The target is the iron-sulfur cluster insertion protein ErpA from Psychromonas ingrahamii.

Target sequence: MTSEVQVEVAMPIYFSDSAANKVKGLIAEEENPNMKLRVYVTGGGCSGFSYGFTFAETANEDDTKIENAGVTLLVDPMSLQYLVGGTVDYTNGLEGSRFFVNNPNATATCGCGSSFSM

Starting nanobody, numbered sequentially along the chain: QVQLQESGGGLVQAGGSLRLSCAASGATWGINLMGWYRQAPGKEREFVATIDYDGSTNYADSVKGRFTISRDNAKNTVYLQMNSLKPEDTAVYYCAASENLGFNYTDTGGGYDYWGQGTQVTVSS

All the structures and effects here come from computation, and none from experiment.

## F103A

We begin in the binder's CDR3 with F103A, which ranks higher than the starting sequence. Phenylalanine only grazes target R98, and so does alanine, while binder Y53 loses its hydrogen bond to target E30. The contacts don't explain the gain, though the large ring seems dispensable. This mutant becomes the parent sequence.

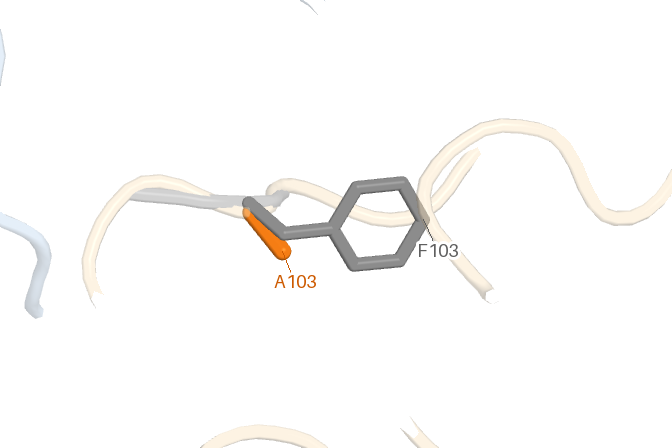
F103A, with the old side chain gray and the new one orange; target residues, blue in close-ups, are too distant to be drawn here. Throughout, dashed lines are the polar contacts of just the one model drawn; the text follows the consensus of the predictions, so the two can differ.

## A103Q

At the same position, A103Q is expected to hurt. Alanine's light touch on target R98 goes, and glutamine finds no lasting partner. A longer polar side chain appears to have nothing to do here, so we keep alanine.

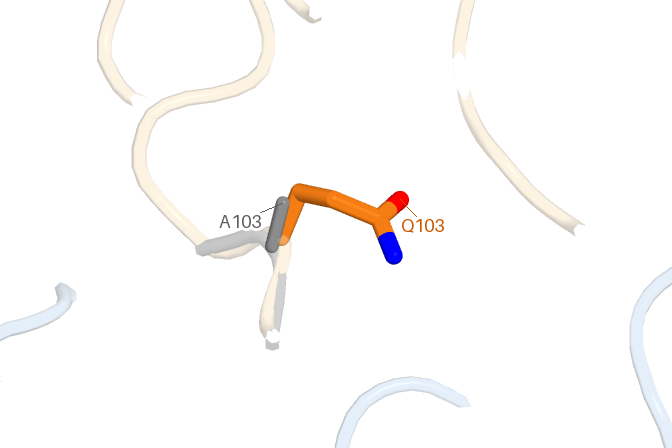
A103Q, with no target residue near enough to show.

## Y105L

Two residues along, Y105L is predicted to bind more tightly. Tyrosine has no consistent contact with the target, whereas leucine brushes its loop residues E95 and G96. Binder Y53 also regains its hydrogen bond to target E30, and binder N104 gains one to the backbone of target C112. Perhaps the smaller side chain lets CDR3 settle closer. We carry leucine forward.

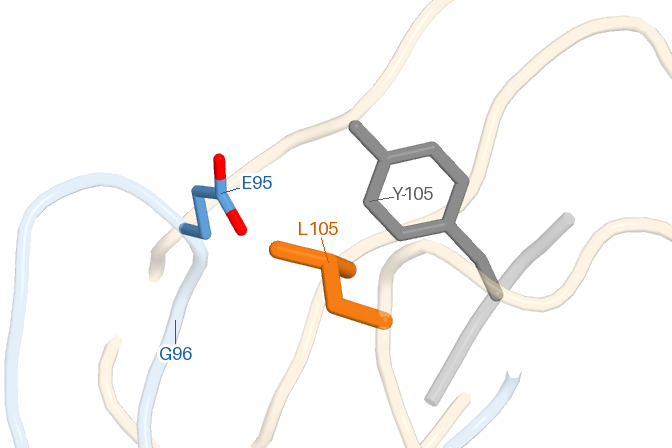
Y105L beside target E95 and G96.

## N104G

Next door, N104G ranks lower than the parent sequence. Asparagine rests against target R98 and hydrogen-bonds to the C112 backbone; glycine keeps only a faint contact with R98. The cost may come from having no side chain against the target, or from the flexibility glycine adds to a loop. Asparagine stays.

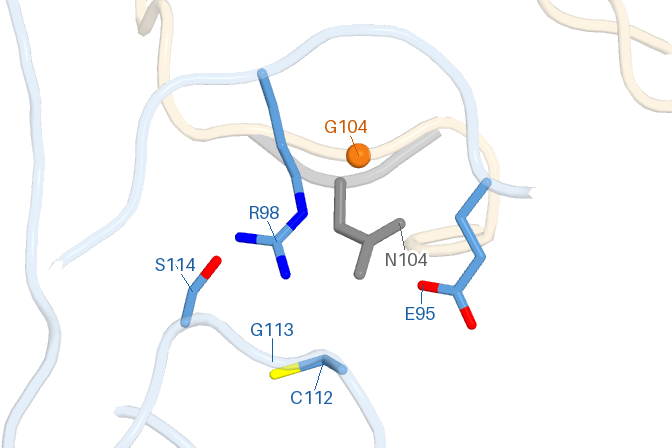
N104G with target E95, R98, C112 and S114.

## W29Y

Now to CDR1, where W29Y leaves the ranking about the same. Both rings lie against target M35, F55, A56 and E57. Tyrosine adds a hydrogen bond to the E57 backbone with no evident benefit, which suggests that the shared packing is what matters. The parent sequence keeps tryptophan.

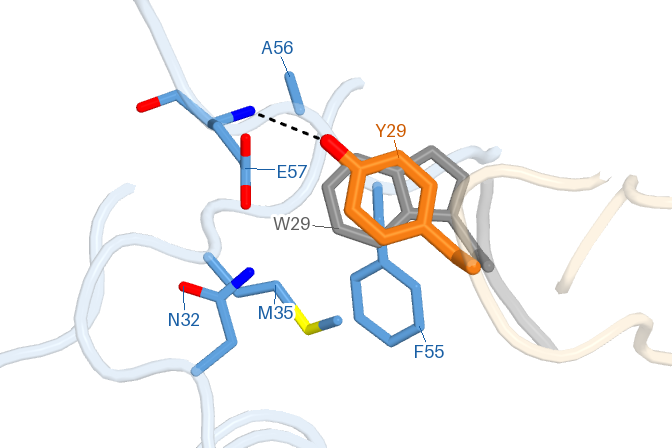
W29Y among target M35, F55, A56 and E57.

## L101K

Back in CDR3, L101K is predicted to bind far more weakly. Look at what leucine does: its backbone hydrogen-bonds to the backbones of target F53 and F99, and it nestles against F53, T54, F55 and F99. With lysine, the complex cannot be modelled reliably. A likely reason is the cost of burying a charge among phenylalanines. We set this mutant aside.

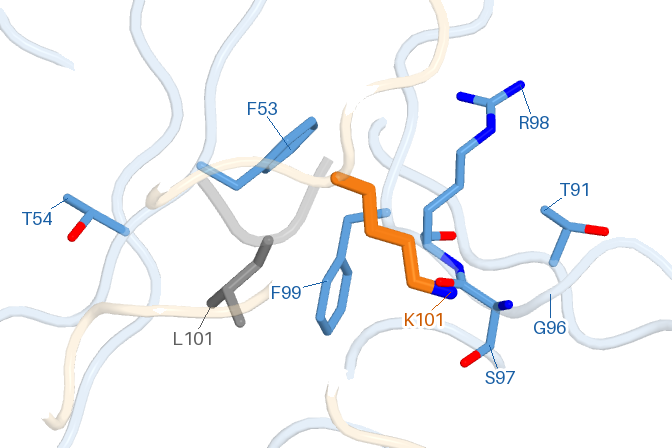
L101K laid onto the parent sequence's pose, near target F53, T54, R98 and F99.

## A103K

The mutation A103K ranks far lower. Lysine skims target S97 as well as R98, while binder W29 loses its packing on target A56 and binder D54 loses a hydrogen bond to target S97. Alanine now outranks three larger residues, so small size seems preferred, and a positive charge near R98 may add a further penalty. Alanine remains.

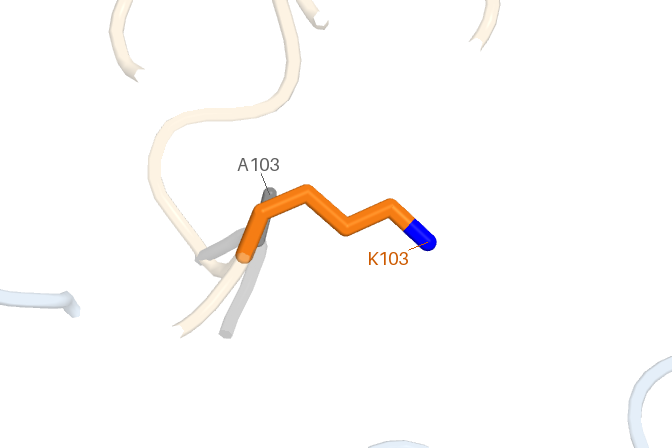
A103K, with no target residue within drawing distance.

## S56N

In CDR2, S56N is expected to help. Serine hardly reaches target G96, but the longer asparagine sits against it. Binder L105 also settles onto target E95 and G96, although binder W29 loses its packing on target A56. A snugger fit around this target loop plausibly accounts for the gain, and N56 joins the parent sequence.

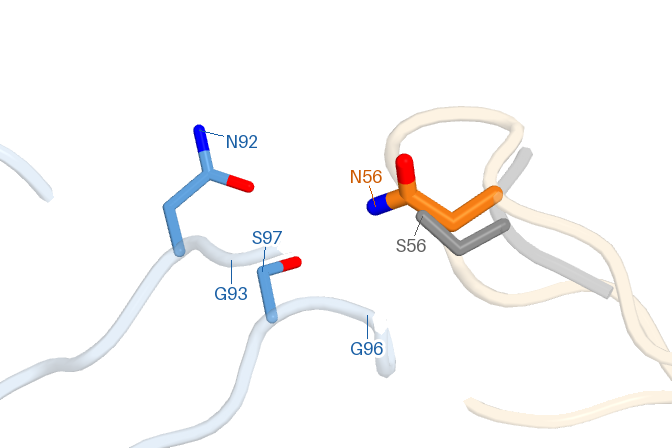
S56N beside target N92, G93, G96 and S97.

## L101Y

Returning to position 101, L101Y is predicted to bind far more tightly. Tyrosine preserves the backbone hydrogen bonds to target F53 and F99 and the packing against F55 and F99, and it trades packing on F53 and T54 for the helix residue L26.

The surroundings shift too. Binder W29 gains target E30 and A56 and leaves N32, and binder D54 leans on target S97. Meanwhile, binder D52 loses a hydrogen bond to target S97, and binder L105 stops packing against target E95. We can infer that the ring fills this hydrophobic patch better than leucine, without lysine's charge. Tyrosine is carried forward.

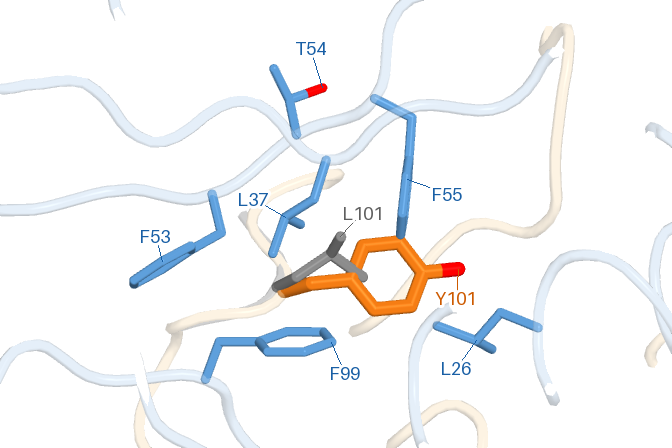
L101Y among target L26, L37, F53, F55 and F99.

## N100I

One residue earlier, N100I ranks far below the parent sequence. Asparagine hydrogen-bonds to the backbone of target F53, and the isoleucine mutant has no dependable placement on the target. A hydrocarbon side chain cannot make such a bond, and it may leave a polar group on the target's strand without a partner. We keep asparagine.

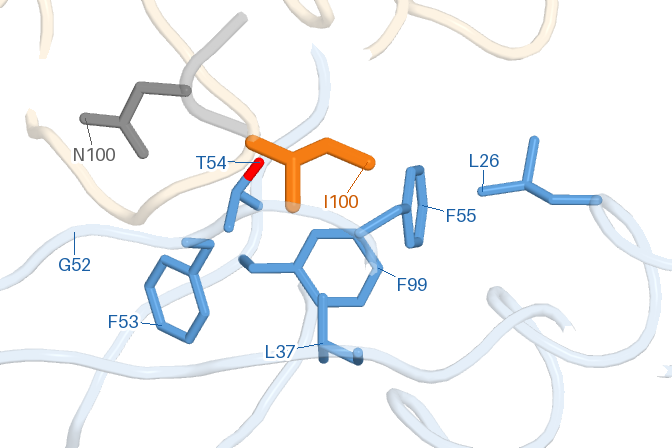
N100I with target G52, F53, T54 and F55.

## G102K

On the other side of binder Y101, G102K is expected to hurt badly. Glycine hydrogen-bonds through its backbone to target R98; with lysine, no trustworthy bound structure emerges. Crowding, repulsion from R98 or a backbone shape that needs glycine could each be responsible, and this one mutant can't separate them. Glycine stays.

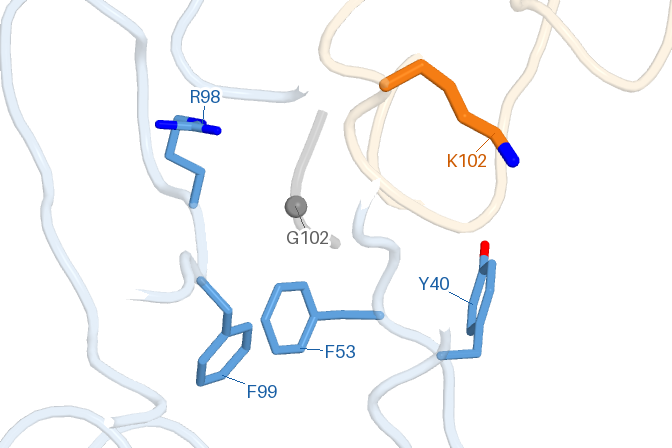
G102K laid onto the parent sequence's pose, near target Y40, F53, R98 and F99.

## W29F

In CDR1 again, W29F makes little difference to the ranking. Phenylalanine gives up tryptophan's contact with target E30 but still covers M35, F55, A56 and E57. As with tyrosine, an aromatic ring seems sufficient for this surface. The parent sequence is unchanged.

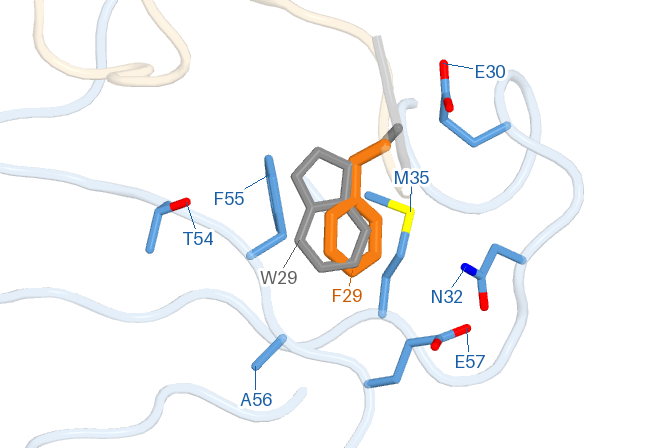
W29F with target E30, M35, F55, A56 and E57.

## N104S

The CDR3 mutant N104S ranks about level with the parent sequence. By now, asparagine lies against target E95 and R98 and hydrogen-bonds to E95 and the C112 backbone. Serine keeps only the E95 packing, and binder L105 regains its own packing there. So those hydrogen bonds look dispensable, and glycine's earlier cost may owe more to flexibility. We stay with asparagine.

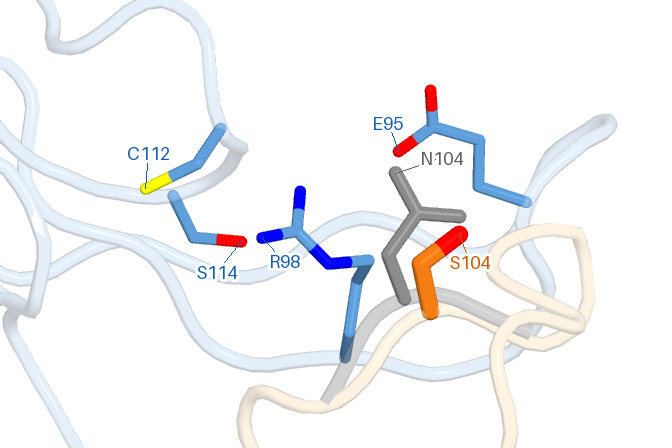
N104S beside target E95, R98, C112 and S114.

## N100V

With N100V, predicted binding is far weaker. Valine lacks the amide that asparagine offers the backbone of target F53, and the binder again cannot be placed with any certainty. Both replacements tried here are nonpolar and branch near the backbone, so lost hydrogen bonding, awkward shape or both may be at work. Asparagine is retained.

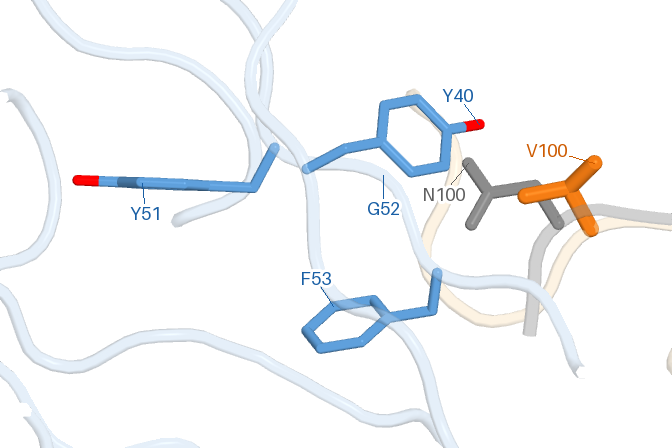
N100V with target Y40, Y51, G52 and F53.

## G30I

In CDR1, G30I ranks lower. Glycine makes a backbone hydrogen bond to target E30. Isoleucine replaces it with packing against target L26, E30 and F55, and binder W29 loses its hold on E30. The added hydrophobic contact apparently fails to repay what is disturbed, so glycine stays.

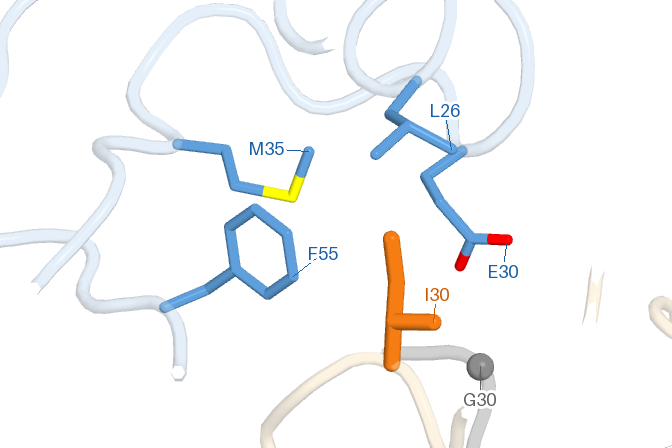
G30I among target L26, E30, M35 and F55.

## What the predictions favor

The highest-ranked design combines F103A, Y105L, S56N and L101Y. It ranks far above the start, and its interface is predicted with confidence.

Its sequence: QVQLQESGGGLVQAGGSLRLSCAASGATWGINLMGWYRQAPGKEREFVATIDYDGNTNYADSVKGRFTISRDNAKNTVYLQMNSLKPEDTAVYYCAASENYGANLTDTGGGYDYWGQGTQVTVSS

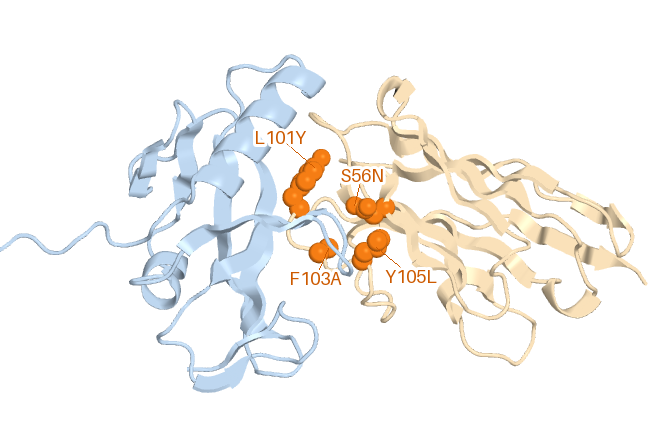
The whole final complex, with the target pale blue, the binder pale orange and the side chains that differ from the start as orange spheres.

So what does ErpA want from a binder? Above all, the predictions favor a CDR3 that hydrogen-bonds along the target's strands. That means asparagine at 100 for the backbone of target F53, a large uncharged residue at 101 against target L26, F55 and F99, with tyrosine the best of those tried, and glycine at 102 beside target R98.

Around that core, they favor an aromatic ring at binder position 29, glycine at 30 and a small residue at 103. Facing the target's E95 and G96 loop, they prefer asparagine at 56 and leucine at 105, with either asparagine or serine at 104. In the final model, binder Y53 hydrogen-bonds to target E30, D52 bonds to the backbone of target S97, and D54 forms a salt bridge with target K22, though no mutant tests these positions.

The changes expected to hurt most are lysine at 101, 102 or 103 and a branched hydrophobic residue at 100. Glutamine at 103, glycine at 104 and isoleucine at 30 also rank lower and are best avoided.